Nanobody mutations at a beta-sheet surface of UPF0201 protein TCELL_0077

The surface that the nanobody covered on UPF0201 protein TCELL_0077, from Desulfurococcaceae, was formed mostly by beta strands, with small hydrophobic patches lying among glutamates and arginines. All structures and outcomes described here were computed, and none was measured in an experiment.

Target sequence: MPRVTVEAEVRPTESVEKVKRAVQNFFAGDLLVLEVREGWFIVRGVSDSIESLRALRDRARAEGIEPALRSYLVKNRRGNTTSLMLHKQAAYVGRISLIDTPKESPLGPITITIEGDDLDQSIDYLTSS

Starting nanobody: QVQLQESGGGLVQAGGSLRLSCTASGRTSGTYVMGWFRQAPGKDREFVAAIRSIFDSTDNAGSVKGRFTISRDNAKNTVYLQMNSLKPEDTAVYYCAASRSLFTGVRELYEYWGQGTQVTVSS

Computed backbone of the complex, before any changes:
Amino acid sequence: MPRVTVEAEVRPTESVEKVKRAVQNFFAGDLLVLEVREGWFIVRGVSDSIESLRALRDRARAEGIEPALRSYLVKNRRGNTTSLMLHKQAAYVGRISLIDTPKESPLGPITITIEGDDLDQSIDYLTSS
Amino acid sequence: QVQLQESGGGLVQAGGSLRLSCTASGRTSGTYVMGWFRQAPGKDREFVAAIRSIFDSTDNAGSVKGRFTISRDNAKNTVYLQMNSLKPEDTAVYYCAASRSLFTGVRELYEYWGQGTQVTVSS
């Protein structure tokens, strides 16, 4: 079974609820909000089902980017783990913007990590037409 | 369940270089960041540098940017901190740490810690 982990930071100038919404546009599951120091939070979710990312799959289909998403996930593969970073502001409006470095999202990315022995099946799920 | 062992500390003259190593053992699944903190006498531990096991990304504290480089050897489960152009202000105990969070700069998110290695930079 795959482990899906999502994480995003909430900077002091951001709304926790808006960052949670941006994450929830692509991740179905319970979210924890952890205060890491005064005014700074992280939003973290974990699921043992790739179906927690159904909205990501559906949006990739709607945007016609399945081949690009597949190439991205394959490129980022390290053993039984792959990951993606989403531009946080784009995610808030429900759009996929894959980034390669955290700095491309000015207030940090939404990072999704997928781990498991069946990683190829998870990549196929996310990138199927 | 993760054990961290530092090595490579010592005494060096200002302007010199040292390379610290940290080897991880045990169950590392779900632990995606390794990094370095340091503690000078009378001060709190402060962030130095971190590297993520996913993406080719690193973070450095501003005070060491351009002088310190963090790198990783995945085959050896080892993270290195190359410290160049050392200054007396870099004198501290250097701690390796590992985290399940991808947010690198917050000491409280690091769950696993080494015992530390002393770095002393003489003027």
């Amino acid at each position: 079974m795959p482990r899906v982990t999502v994480e995003a930071e909430v900077r002091p100038t951001e709304s926790v609820e808006k960052v949670k919404r941006a994450v929830q546009n692509f991740f179905a599951g319970d979210l924890l909000v952890l205060e890491v120091r005064e005014g700074w939070f992280i939003v973290r979710g974990v699921s043992d089902s790739i179906e927690s990312l159904r909205a990501l799959r559906d949006r990739a289909r709607a945007e016609g980017i399945e081949p690009a998403l597949r190439s991205y996930l394959v490129k980022n593969r390290r053993g039984n783990t792959t990951s993606l970073m989403l531009h946080k502001q784009a995610a808030y409006v429900g759009r996929i913007s894959l980034i390669d470095t955290p700095k491309e999202s000015p207030l940090g990315p939404i990072t999704i990590t997928i781990e498991g022995d069946d990683l190829d099946q998870s990549i196929d799920y996310l990138t199927s037409s | 369940q993760v054990q961290l062992q530092e090595s490579g500390g010592g005494l060096v003259q200002a302007g010199g270089s040292l390379r610290l190593s940290c080897t991880a053992s045990g169950r590392t699944s779900g632990t995606y960041v390794m990094g370095w903190f340091r503690q000078a006498p009378g001060k709190d531990r402060e962030f130095v540098a971190a590297i993520r096991s996913i993406f080719d990304s690193t973070d450095n504290a501003g005070s060491v940017k351009g002088r310190f480089t963090i790198s990783r050897d995945n085959a050896k489960n080892t993270v290195y901190l190359q410290m160049n152009s050392l200054k007396p202000e870099d004198t501290a105990v250097y701690y390796c740490a590992a985290s399940r969070s991808l947010f690198t700069g917050v000491r409280e998110l690091y769950e696993y810690w080494g015992q530390g290695t002393q770095v002393t930079v003489s003027s």

Residues are numbered sequentially along each chain, not by an antibody scheme. Each mutant was made from, and compared with, the best nanobody up to that point, called the parent sequence.

Gly30Asp put an acid in CDR1, where the glycine had only grazed target Arg3 and Glu115. The mutant ranked worse and was dropped. It could not be placed reliably on the target, though repulsion from Glu115 was a plausible cause.

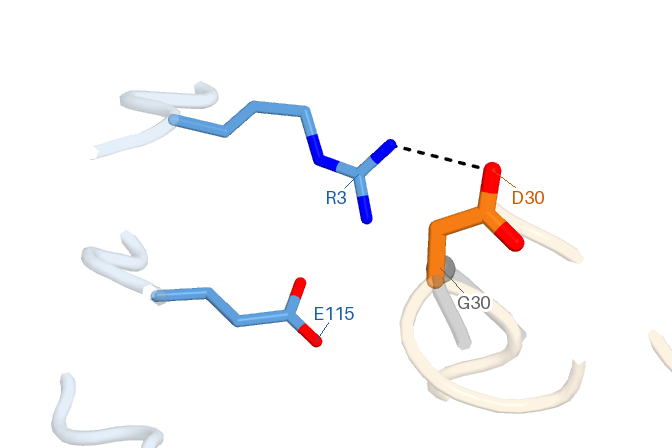
Gly30Asp, with the old residue in gray, the new one in orange and target Arg3 and Glu115 in blue. In every panel, a dashed line is a polar contact in that particular model; the discussion ignores those that don't recur across predictions.

Arg100Gln removed a charge from a CDR3 residue that made a backbone hydrogen bond with target Arg44. The modelled interaction got stronger, and this became the parent sequence. The glutamine made only slight contact with target Arg3 and Arg44, so the gain may have come from having less positive charge near those arginines.

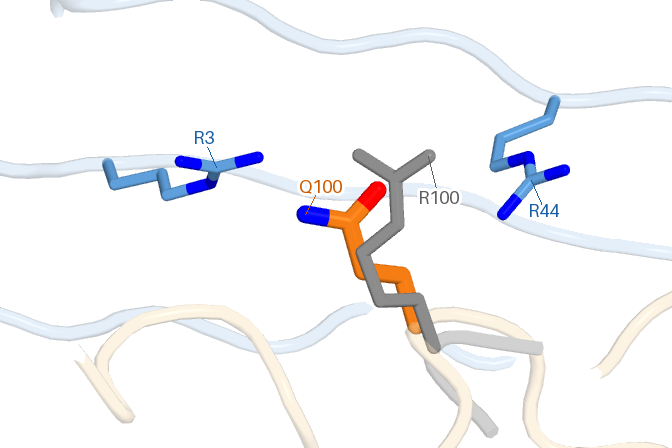
Arg100Gln beside target Arg3 and Arg44.

Gln100Glu/Leu102Ile/Leu109Gln altered that glutamine and two CDR3 leucines. Leu102 had a backbone hydrogen bond to target Glu7 and rested on Thr111, while Leu109 covered target Val36 and Ile42. The combination was predicted to be strongly deleterious and was discarded. No dependable pose emerged. A polar residue on the hydrophobic patch may have hurt, but no mutation could be singled out.

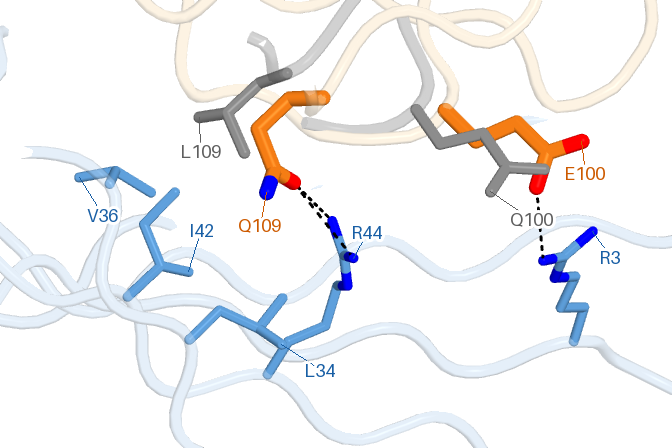
Leu109Gln and Gln100Glu with target Arg3, Leu34, Val36, Ile42 and Arg44.

Ser101Asn enlarged the CDR3 serine that hydrogen-bonded to target Glu7. It ranked far worse than the parent sequence. Its placement was uncertain, and the longer amide perhaps could not reproduce the geometry of the serine's bond.

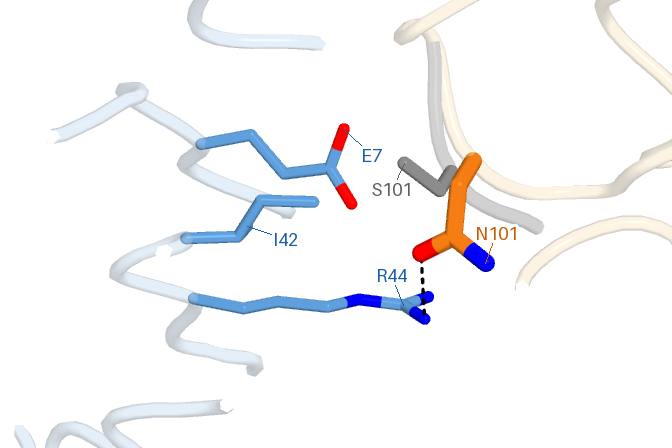
Ser101Asn near target Glu7, Ile42 and Arg44.

Asp56Asn/Ser101Gln/Leu102Phe changed the CDR2 aspartate that formed a salt bridge with target Arg78, along with two residues bonded to target Glu7. It was predicted to diminish binding greatly and was not kept. With no trustworthy structure, the cost of neutralizing the aspartate could not be separated from that of adding bulk to CDR3.

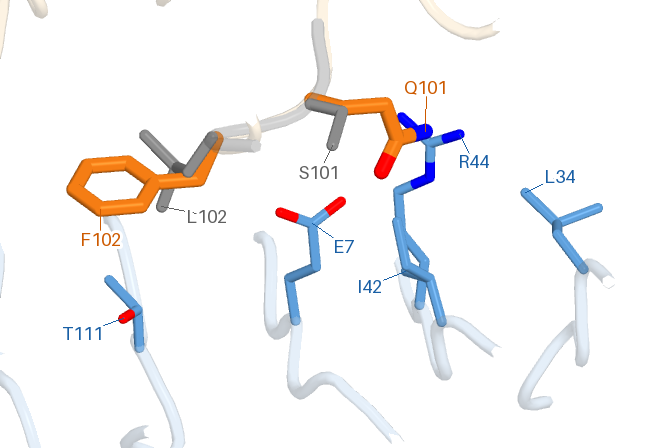
Leu102Phe and Ser101Gln, overlaid on the parent's pose, with target Glu7, Leu34, Ile42, Arg44 and Thr111.

Gly30Tyr added an aromatic ring where the glycine, in the current parent, made a backbone hydrogen bond to target Glu115. The mutation was computed to be favorable and was carried forward. The tyrosine kept that bond and lay against target Arg3 and Glu115, and binder Gln100 gained a backbone bond to target Arg44. The added packing apparently outweighed two losses, the bond from binder Ser29 to target Glu115 and the contact of binder Leu109 with target Val36.

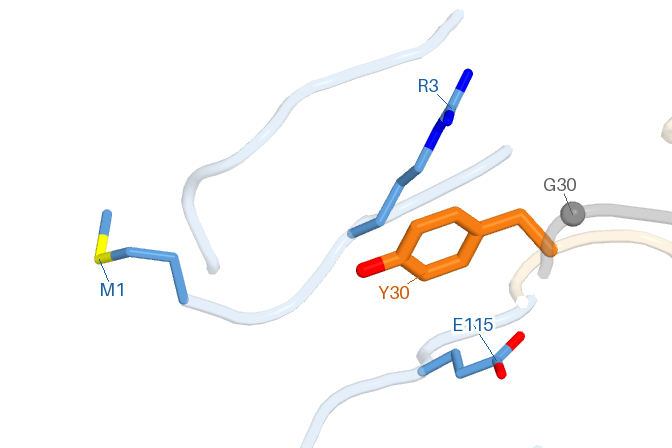
Gly30Tyr beside target Met1, Arg3 and Glu115.

Leu102Tyr replaced the leucine that sat on target Thr111 and made a backbone bond with Glu7. This mutant ranked better and became the parent sequence. The tyrosine preserved both contacts and also reached target Met85, while binder Phe55 picked up target Leu84. Fuller coverage of this nonpolar patch was the likely benefit.

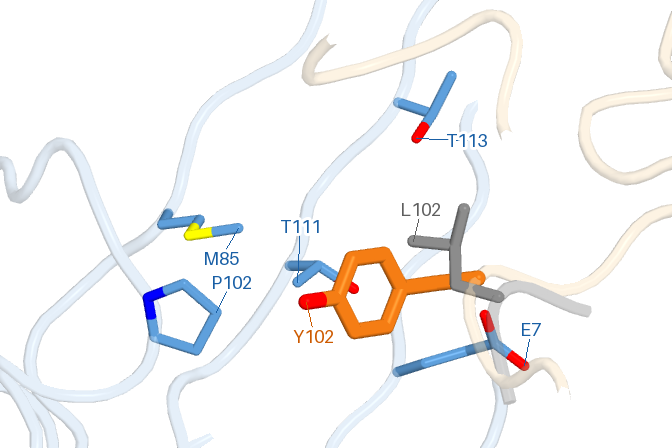
Leu102Tyr among target Glu7, Met85, Pro102, Thr111 and Thr113.

Gln100Arg restored the original arginine in place of a glutamine that now had a backbone bond to target Arg44. The modelled interaction got much weaker, so the glutamine stayed. The arginine's charge lay close to target Arg3 and Arg44, suggesting repulsion in this setting. Other contacts shifted too, with binder Phe55 trading target Thr111 for Asn76 and binder Tyr102 meeting target Pro102 and Pro109.

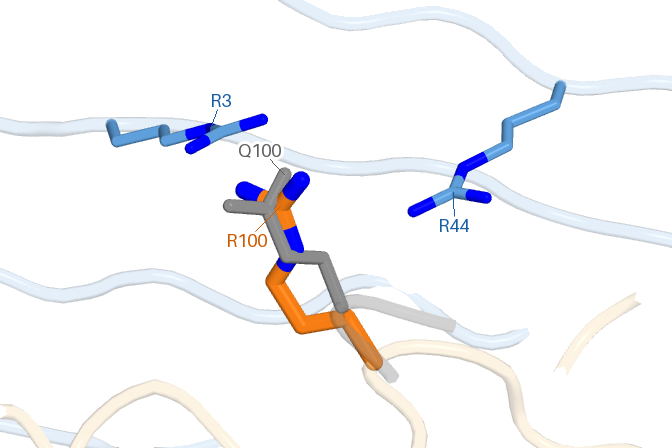
Gln100Arg with target Arg3 and Arg44.

Ser101Ile exchanged the serine bonded to target Glu7 for a branched hydrophobic residue. It was computed to be highly unfavorable and was set aside. The pose was unreliable, but between binder Gln100 and Tyr102 the isoleucine presumably found nothing to make up for the missing hydroxyl.

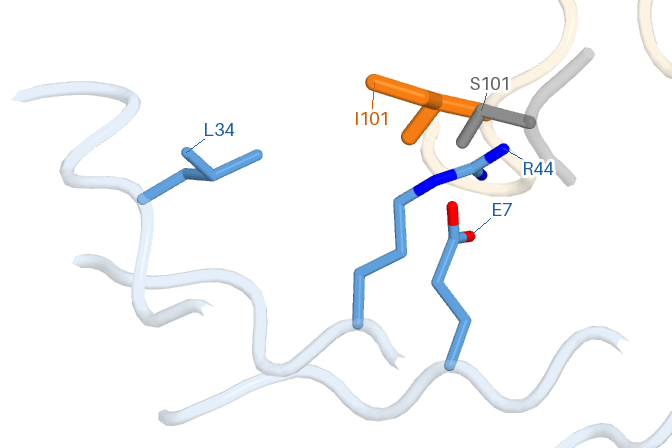
Ser101Ile near target Glu7, Leu34 and Arg44.

Tyr30Glu/Ile54Asp/Gln100Phe involved all three CDRs. Tyr30 had lain on target Arg3 and Glu115, Ile54 had brushed target Thr81, Ser83 and Thr113, and Gln100 had bonded to target Arg44. The mutant ranked far worse and gave no credible complex. An acid at position 30 recalled Gly30Asp, although either of the other mutations could have contributed.

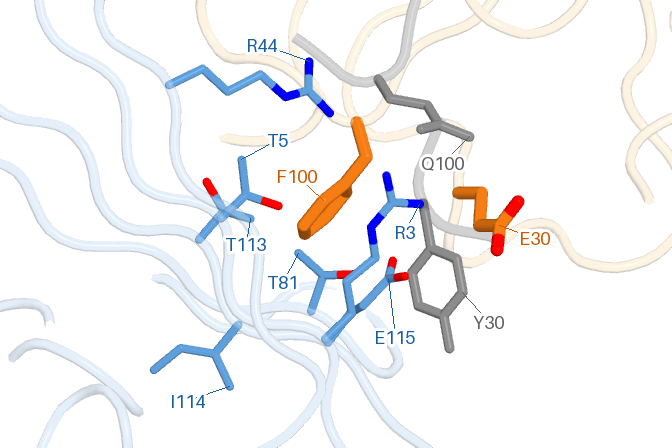
Gln100Phe and Tyr30Glu with target residues including Arg3, Arg44, Thr113 and Glu115.

Tyr30Gly took away the ring resting on target Arg3 and Glu115. The reversion was predicted to diminish binding sharply. Glycine hardly reached Glu115, binder Tyr32 lost its packing against target Thr113 and Glu115, and CDR2 made new contacts with target Arg78 and Thr81. The ring therefore seemed to help seat the rest of CDR1.

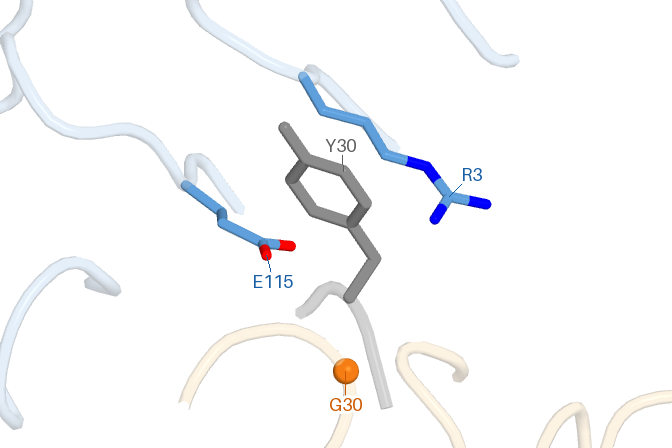
Tyr30Gly beside target Arg3 and Glu115.

Ile54Thr placed a hydroxyl on the CDR2 residue that lightly touched target Thr81, Ser83 and Thr113. It was predicted to be strongly deleterious and was rejected. The threonine itself gained contacts, hydrogen-bonding to target Ser83 and fitting against Asn76, Arg78, Thr81 and Thr82. However, binder Tyr30 and Tyr32 both lost their hydrogen bonds to target Glu115, so a closer fit at CDR2 appeared to come at the expense of CDR1.

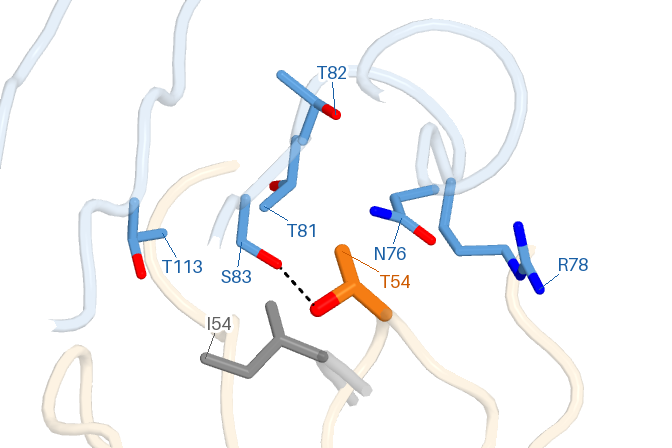
Ile54Thr among target Asn76, Arg78, Thr81, Thr82, Ser83 and Thr113.

Ser101Lys substituted a long, positive side chain for the serine bonded to target Glu7. The modelled interaction became far weaker. No reliable pose was found. Lysine can pair with a glutamate, but here it may have been too long, or too close to target Arg44.

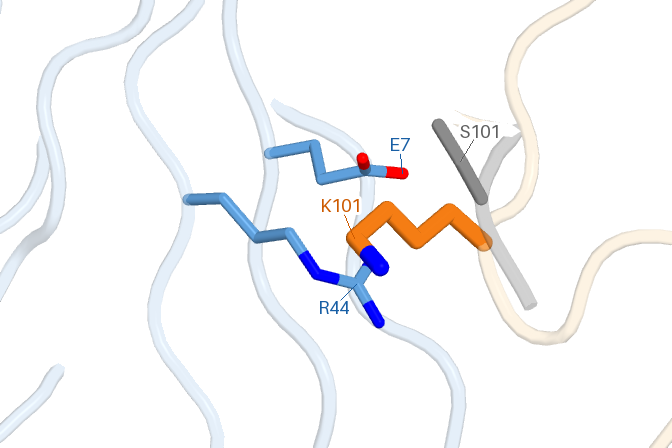
Ser101Lys, overlaid on the parent's pose, with target Glu7 and Arg44.

Tyr30Phe removed only the hydroxyl from the tyrosine lying against target Arg3 and Glu115. It ranked far worse, and the tyrosine was retained. Phenylalanine merely skimmed those residues, and binder Tyr32 lost its hold on target Thr113 and Glu115. A polar tip may suit this charged spot, but the tyrosine's hydrogen bond had been a backbone one, so the contacts did not fully explain the loss.

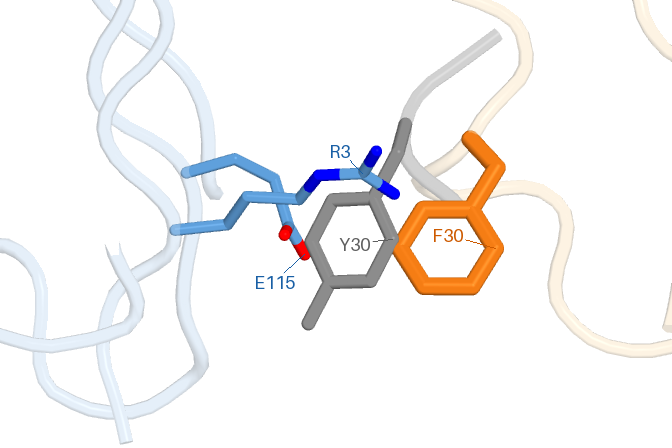
Tyr30Phe beside target Arg3 and Glu115.

Gln100Arg/Ser101Ile/Tyr102Leu changed three consecutive CDR3 residues. Gln100 had bonded to target Arg44, the other two had bonded to target Glu7, and Tyr102 had also covered target Met85 and Thr111. The combination was predicted to boost binding and became the parent sequence. Arg100 kept the backbone bond to target Arg44, Ile101 leaned on that same arginine, and Leu102 held target Glu7 and Thr111. Binder Phe103 gave up packing against target Glu7 and Ala8 for a backbone bond to Glu7 and contacts with Val36 and Arg37. Gln100Arg and Ser101Ile had each ranked far worse alone, which suggested that the loop settled differently when all three residues changed together.

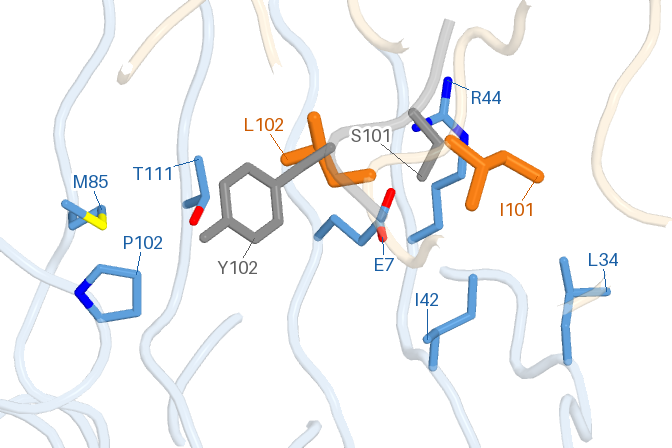
Tyr102Leu and Ser101Ile with target residues including Glu7, Arg44, Met85 and Thr111.

Asp56Tyr put an aromatic residue in place of the aspartate paired with target Arg78. It was computed to be very unfavorable and was not adopted. The tyrosine scarcely met Arg78, and binder Tyr30 lost its contacts with target Arg3 and Glu115. The salt bridge had probably helped to orient the whole nanobody.

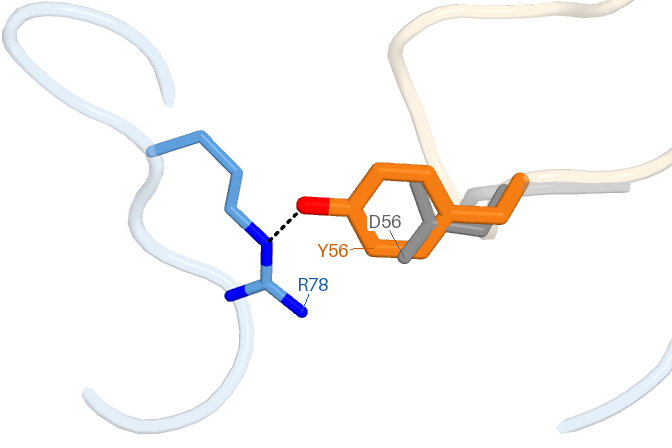
Asp56Tyr next to target Arg78.

The best design overall was the one produced by Gln100Arg/Ser101Ile/Tyr102Leu. Because positions 100 and 102 had returned to their original residues, it differed from the start only by Gly30Tyr/Ser101Ile. It ranked far better than the starting nanobody, and its interface was predicted with confidence.

Final nanobody: QVQLQESGGGLVQAGGSLRLSCTASGRTSYTYVMGWFRQAPGKDREFVAAIRSIFDSTDNAGSVKGRFTISRDNAKNTVYLQMNSLKPEDTAVYYCAASRILFTGVRELYEYWGQGTQVTVSS

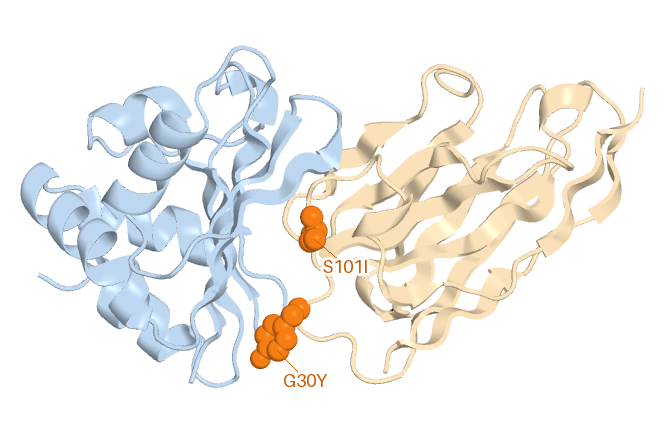
The final complex, with the target in pale blue, the nanobody in pale orange and the side chains that differ from the start as orange spheres.

The predictions favored a binder that engaged this surface with all three loops. In CDR1, that meant tyrosine at position 30 against target Arg3 and Glu115, with Tyr32 bonded to Glu115 and lying on target Thr81 and Thr113. In CDR2, it meant hydrophobic Ile54 and Phe55 over the target strand from Ser83 to Met85, and an acid at position 56 for target Arg78, which also lay near the like charge of binder Arg72. CDR3 supplied backbone bonds to target Glu7 and Arg44 and nonpolar side chains at positions 101 and 102. Its Phe103 covered the target patch around Val36, Trp40 and Ile42, joined at Val36 by binder Val106 and Leu109. Positions 32, 55, 103 and 106 were never mutated, so their importance was inferred from contacts alone.

The predictions disfavored acids, glycine or phenylalanine at position 30, loss of the acid at 56, asparagine or lysine at 101, and extra CDR2 contacts that came with CDR1 leaving target Glu115. Positions 100 to 102 were best treated as a unit: with serine at 101, glutamine was preferred to arginine at 100, and isoleucine at 101 was favored only when flanked by Arg100 and Leu102.